# Nanobody replacements against a DUF721 domain-containing protein from Bacteroidota

Target sequence: MTNKYISPTSRQPGTTTVKEAFDKLLQVYKLRGRFNETYLEAFWGRMMGQTIASRTTRLYVRDSVLYIELSSAPLRNELVNAKQKVIQLVNKEIGSEVITDVIFI

Starting nanobody binder, numbered sequentially along the chain: QLQLVESGGGLVQPGGSLRLSCEASGFTFDLAAMYWYRQAPGKQRELVAFISVIGITDYADSVKGRFTISRDNAKNTVYLQMNSLRPEDTAIYYCVTSEMPLVGEPYYWGKGTPVTVSS

All structures, and all judgments of whether a replacement strengthened, weakened or maintained binding, were computed rather than measured.

## Isoleucine 54 to phenylalanine, valine 103 to asparagine

With Phe54 and Asn103, the binder was predicted to bind far worse than the starting parent sequence. Its Ile54 in CDR2 had rested against target Met48 and Lys85, and its Val103 in CDR3 against target Thr38. No reliable pose emerged, possibly because the aromatic ring needed too much room.

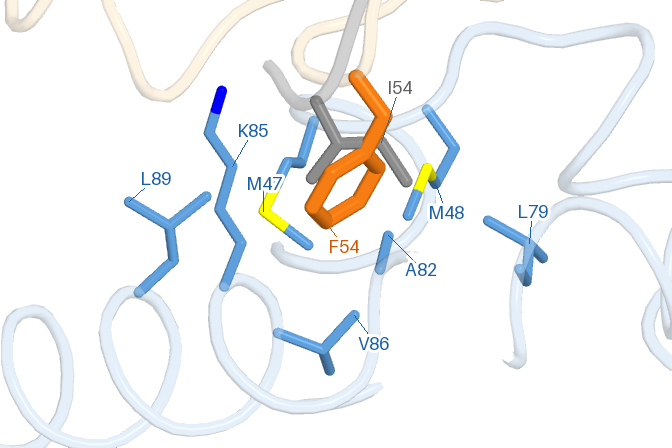
Isoleucine 54 to phenylalanine near target Met48 and Lys85, with the old side chain gray, the new one orange and target residues blue. The close-ups each come from a single predicted structure, whose polar contacts are dashed; the text counts only contacts that most of the models share.

## Serine 52 to lysine, valine 103 to alanine

The design carrying Lys52 and Ala103 was also predicted to bind far worse than the parent sequence. Binder Ser52 in CDR2 had packed against target Met48, a nonpolar neighbor that may tolerate a long, charged lysine poorly. The new complex was too uncertain to confirm this.

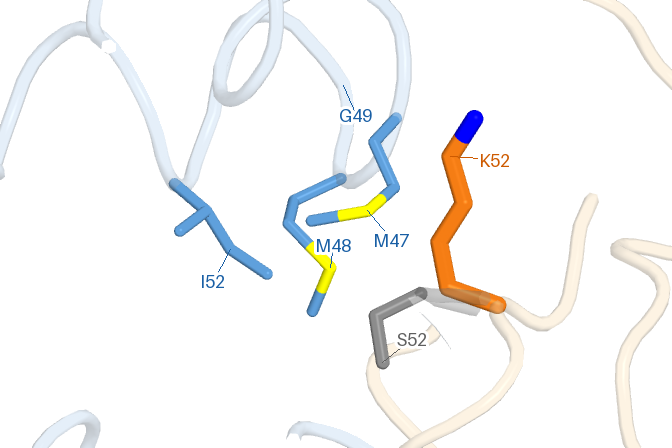
Serine 52 to lysine beside target Met47, Met48 and Ile52.

## Methionine 100 to isoleucine, valine 103 to glycine

Placing Ile100 and Gly103 in CDR3 left predicted binding about the same, and the parent sequence was kept. Binder Met100 had only grazed target Arg46, and neither new residue touched the target consistently. The lost packing on target Thr38 therefore appeared dispensable.

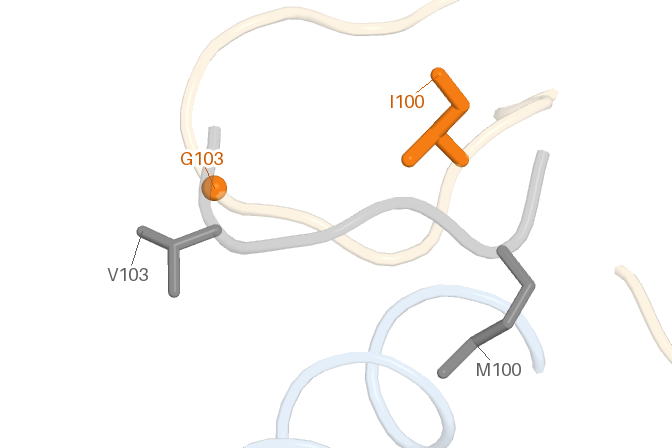
Methionine 100 to isoleucine and valine 103 to glycine, with the old binder overlaid on the new pose and no target residue close enough to draw.

## Alanine 32 to glutamine, valine 53 to tyrosine

Predicted binding was far worse with Gln32 and Tyr53. Binder Ala32 in CDR1 had brushed target Arg46 and Met47. Binder Val53 had formed a backbone hydrogen bond with target Met47 and packed against Met47, Met48 and Leu89. Larger side chains may have prevented this close approach, although no dependable pose was obtained.

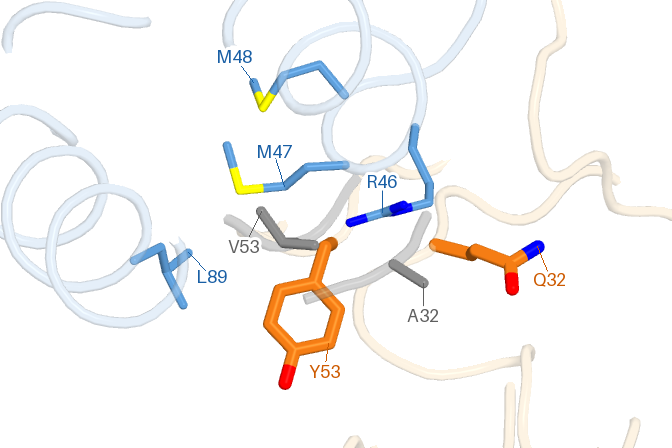
Alanine 32 to glutamine and valine 53 to tyrosine near target Arg46, Met47 and Leu89.

## Aspartate 30 to glycine, serine 52 to glutamine, glutamate 105 to aspartate

The combination of Gly30, Gln52 and Asp105 was predicted to bind far worse. It removed the carboxylate that paired with target Lys92, enlarged the residue against target Met48, and shortened one that skimmed the target helix around Arg46. The binder could not be placed with confidence, leaving the cause unresolved.

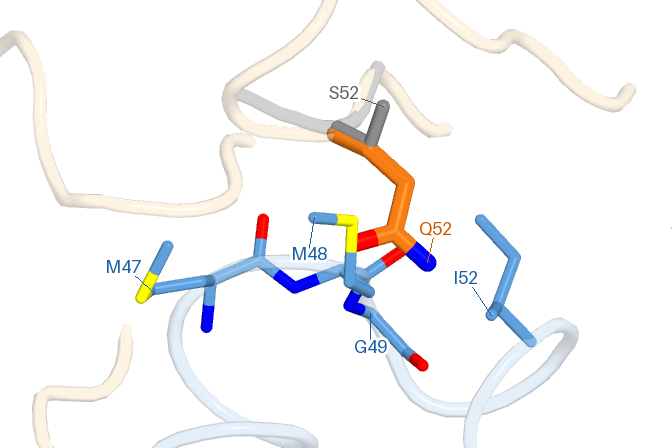
Serine 52 to glutamine, overlaid on the parent pose, near target Met48 and Gly49.

## Alanine 32 to lysine, serine 52 to methionine, isoleucine 56 to leucine

Lys32, Met52 and Leu56 together gave far worse predicted binding and no trustworthy pose. Binder Ile56 had packed against target Ile52 and Leu79. Leucine preserved its hydrophobic character, but lysine near target Arg46 may have introduced repulsion, and methionine may have crowded target Met48.

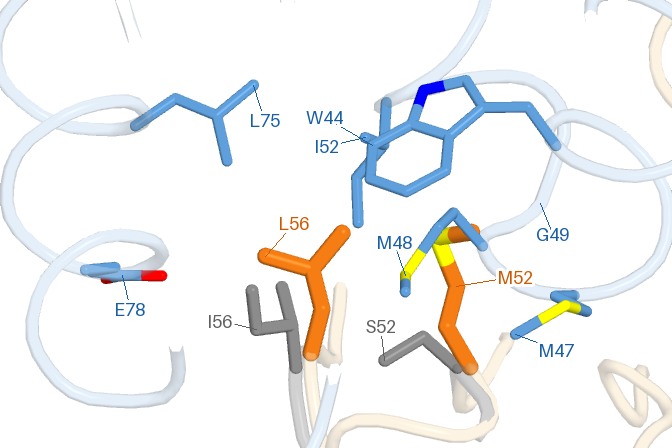
Isoleucine 56 to leucine and serine 52 to methionine, overlaid on the parent pose, near target Met48, Ile52 and Leu75.

## Isoleucine 54 to valine, valine 103 to glycine

The design with Val54 and Gly103 was predicted to bind better and became the parent sequence. Binder Val54 kept the contacts with target Met48 and Lys85 and added Ala82, while Gly103 gave up target Thr38. Binder Phe50 moved from target Gly49 to Ile52, and binder Ile56 reached target Leu75. The smaller valine may have let CDR2 settle more snugly, though its effect was not isolated.

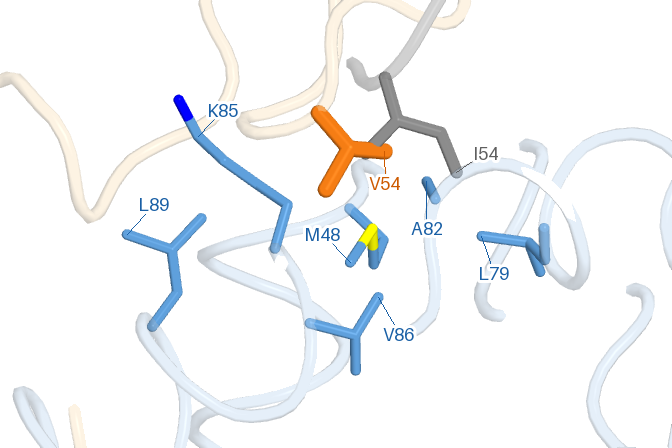
Isoleucine 54 to valine among target Met48, Ala82 and Lys85.

## Leucine 31 to tryptophan, proline 101 to isoleucine

Introducing Trp31 and Ile101 made predicted binding far worse. Like Leu31, binder Trp31 packed against target Leu89 and Lys92, and it added Gln88, while Ile101 lost proline's faint contacts. The pose shifted, breaking the salt bridge from binder Asp30 to target Lys92 and CDR1's backbone hydrogen bonding to target Arg46. The bulky indole plausibly displaced the loop.

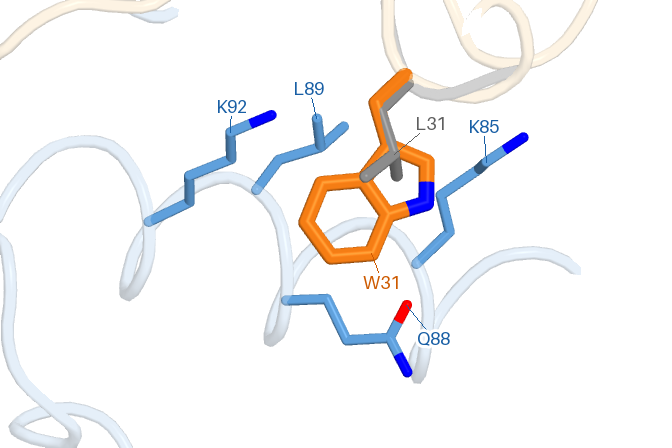
Leucine 31 to tryptophan near target Gln88, Leu89 and Lys92, with the old binder overlaid on the new pose.

## Valine 53 to alanine, proline 101 to glutamate

With Ala53 and Glu101, the binder was predicted to bind better, and both were carried forward. Ala53 kept the backbone hydrogen bond and packing with target Met47 but no longer reached Met48 or Leu89. Binder Glu101 only grazed target Ala42. In the shifted pose, binder Ala32 packed against target Arg46, and Ile56 left target Leu75. A close backbone approach may have mattered more than side-chain bulk.

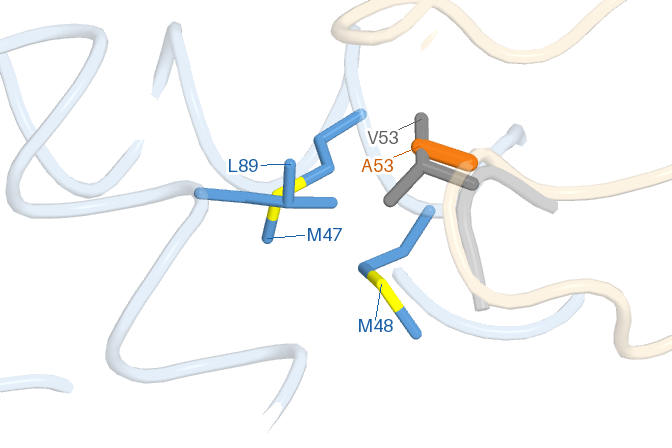
Valine 53 to alanine beside target Met47, Met48 and Leu89.

## Aspartate 30 to glutamate, methionine 100 to isoleucine, glutamate 105 to leucine

Glu30, Ile100 and Leu105 gave better predicted binding and a new parent sequence. The longer Glu30 kept the salt bridge to target Lys92 and also packed against it. Binder Ile100 retained methionine's contacts with target Phe43 and Arg46, exchanging Tyr39 for Ala42.

Binder Glu105 had scarcely touched target Gln50, whereas Leu105 lay against target Gly45 and Arg46. The pose shifted, and binder Glu99 formed a salt bridge with that arginine. Covering its aliphatic stem while pairing its charge may explain the joint gain.

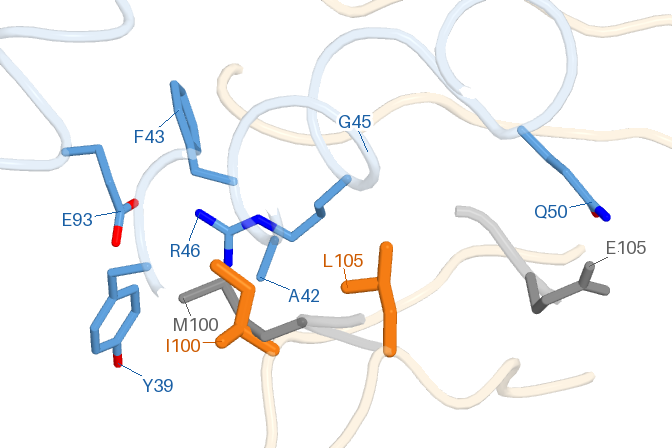
Methionine 100 to isoleucine and glutamate 105 to leucine around target Ala42, Phe43, Gly45 and Arg46.

## Tyrosine 35 to methionine, serine 52 to tyrosine

The design containing Met35 and Tyr52 was predicted to bind far worse and had no reliable pose. Methionine lacked the hydroxyl through which binder Tyr35 had bonded to the backbone of target Gln50. A ring replacing binder Ser52 may also have collided with target Met48.

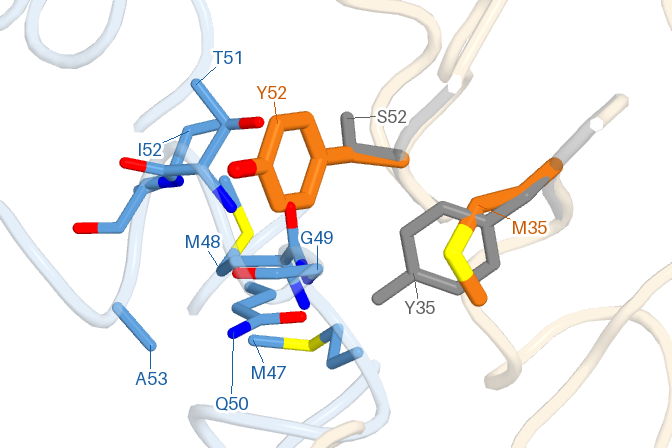
Serine 52 to tyrosine and tyrosine 35 to methionine, overlaid on the parent pose, near target Met48 and Gln50.

## Valine 54 to tryptophan, isoleucine 56 to lysine

Binding was predicted to be far worse with Trp54 and Lys56. Binder Val54 had fitted among target Met48, Ala82, Lys85 and Val86, and Ile56 against target Ile52, Glu78 and Leu79. The new arrangement was uncertain, but added bulk and charge probably suited this largely nonpolar surface poorly.

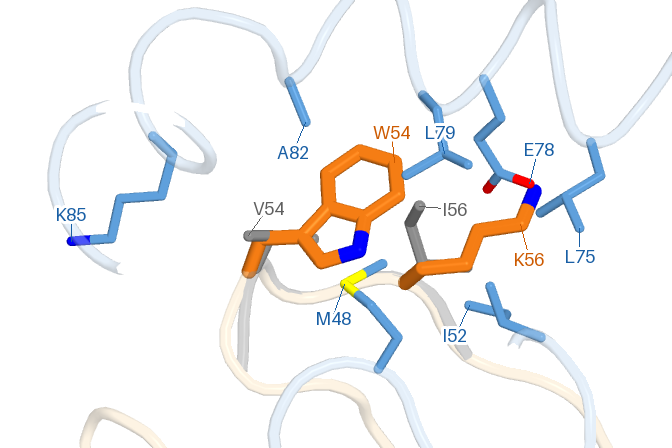
Valine 54 to tryptophan and isoleucine 56 to lysine, overlaid on the parent pose, near target Ile52, Leu79 and Ala82.

## Serine 52 to valine, serine 98 to aspartate

Val52 paired with Asp98 was predicted to bind far worse. Binder Val52 touched target Ile52 as well as Met48, and Asp98, like serine, made only glancing contact around target Arg46. As the pose moved, binder Phe50 lost target Ile52, binder Ile56 lost target Glu78, and binder Glu99 lost its salt bridge. Even modest growth at position 52 may have displaced neighbors, though the added charge could also have contributed.

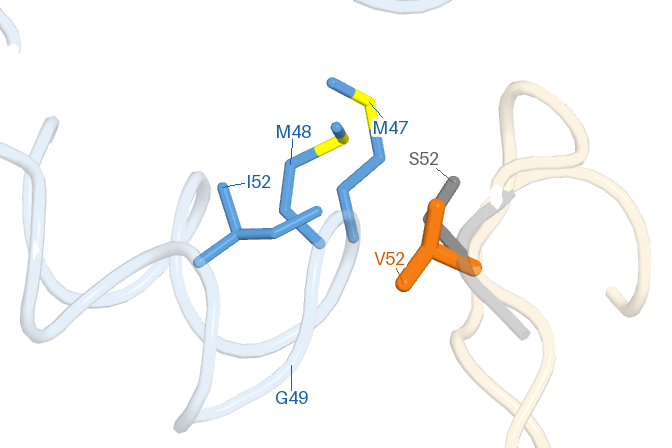
Serine 52 to valine beside target Met48 and Ile52.

## Aspartate 58 to glycine, isoleucine 100 to leucine

Predicted binding was essentially unchanged with Gly58 and Leu100, which were not adopted. The binder lost the marginal contact of Asp58 with target Thr51. Its Leu100 stayed against target Ala42 and Phe43 but not Arg46, suggesting that either aliphatic isomer could cover this patch.

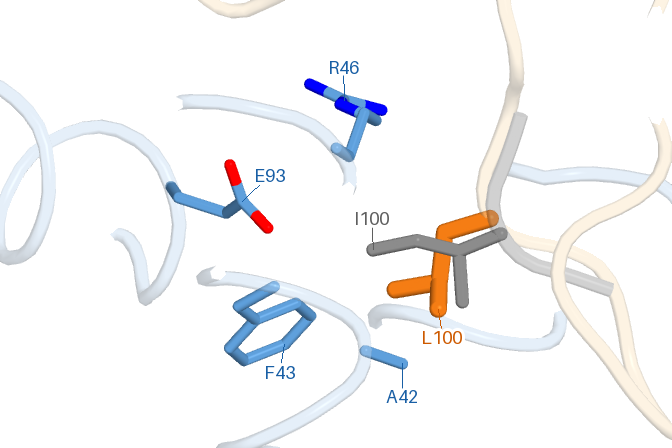
Isoleucine 100 to leucine near target Ala42, Phe43 and Arg46, with the old binder overlaid on the new pose.

## Alanine 32 to glutamine, serine 52 to methionine, tyrosine 107 to asparagine

The binder with Gln32, Met52 and Asn107 was predicted to bind worse. Gln32 loosened the contact with target Arg46, and Asn107 lost tyrosine's hydrogen bond and packing with target Gln50. Binder Met52 reached target Ile52 in a shifted pose, while binder Phe50 and Ile56 lost it. New contacts from binder Ile100 and Pro106 apparently did not compensate.

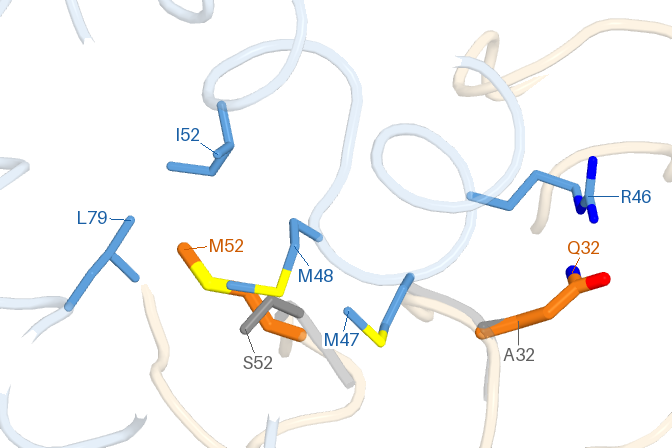
Serine 52 to methionine and alanine 32 to glutamine near target Arg46, Met48 and Ile52.

## Phenylalanine 50 to tryptophan, isoleucine 100 to phenylalanine, leucine 105 to phenylalanine

Trp50, Phe100 and Phe105 yielded worse predicted binding. The pose changed, and binder Trp50 gained a hydrogen bond to the backbone of target Met48 but left Thr51. Both new phenylalanines packed against target Ala42 without the former packing on Arg46, so rigid rings may have fitted around the arginine less well.

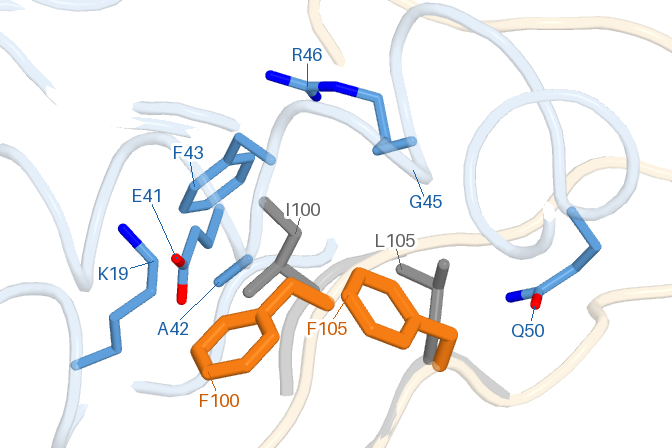
Isoleucine 100 and leucine 105 to phenylalanine near target Ala42 and Arg46, with the old binder overlaid on the new pose.

## Leucine 31 to asparagine, isoleucine 100 to asparagine

With asparagine at both positions, the design was predicted to bind worse. Binder Asn31 traded target Leu89 and Lys92 for Phe43 and a backbone hydrogen bond with Met47. Binder Asn100 kept target Arg46 but lost Ala42 and Phe43, and the salt bridge from binder Glu99 disappeared. The polar amides probably replaced hydrophobic packing poorly, despite new hydrogen bonding.

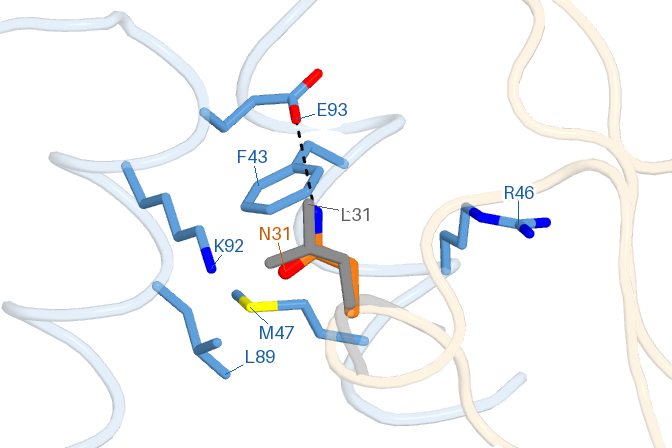
Leucine 31 to asparagine among target Phe43, Met47, Leu89 and Lys92.

## Alanine 53 to proline, leucine 105 to glycine

Pro53 with Gly105 was predicted to bind far worse. Proline, which has no amide hydrogen, lost the backbone bond to target Met47 and touched Leu89 instead. Binder Gly105 exchanged leucine's packing for a backbone hydrogen bond to target Arg46. The pose shifted and binder Ala33 lost its own bond to Arg46, suggesting that disrupted backbone pairing contributed.

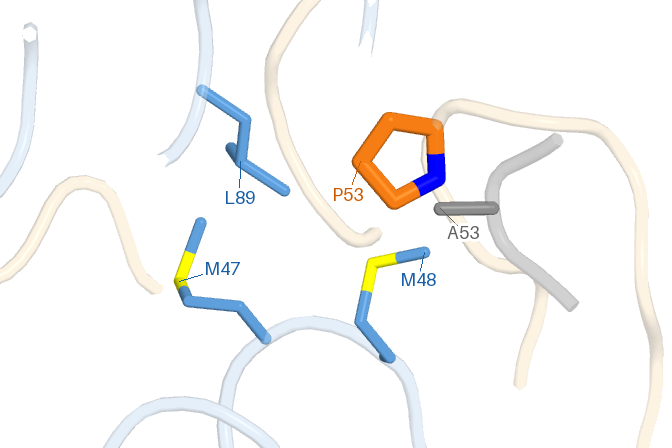
Alanine 53 to proline beside target Met47, Met48 and Leu89.

## The resulting design and the target's preferences

The best design was predicted to bind far better than the start. It carried aspartate 30 to glutamate, valine 53 to alanine, isoleucine 54 to valine, methionine 100 to isoleucine, proline 101 to glutamate, valine 103 to glycine and glutamate 105 to leucine.

Final sequence: QLQLVESGGGLVQPGGSLRLSCEASGFTFELAAMYWYRQAPGKQRELVAFISAVGITDYADSVKGRFTISRDNAKNTVYLQMNSLRPEDTAIYYCVTSEIELGGLPYYWGKGTPVTVSS

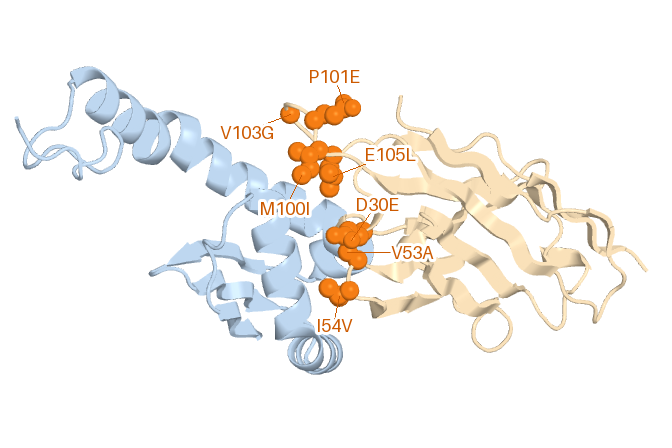
The final complex, with the target pale blue, the binder pale orange and side chains that differ from the start as orange spheres.

Because replacements always came in groups, preferences at single positions remained inferences. The predictions favored a close backbone fit, with binder Ala33 bonded to target Arg46, binder Ala53 bonded to target Met47, and small side chains at binder positions 32, 52 and 53. Around this core they favored moderately sized hydrophobic residues: binder Leu31 on target Leu89, Val54 on target Met48 and Ala82, Phe50 and Ile56 on target Ile52, isoleucine or leucine at 100 on target Ala42 and Phe43, and Leu105 on target Gly45 and Arg46.

The favored polar contacts joined binder Glu30 and Glu99 to target Lys92 and Arg46, respectively, and binder Tyr35 and Tyr107 to target Gln50. Side chains at binder positions 58 and 103 appeared expendable. The predictions disfavored designs that enlarged binder positions 32 or 52, put proline at 53, added aromatic bulk at 31, 53, 54, 100 or 105, or placed polar or charged residues at 31, 56 or 100.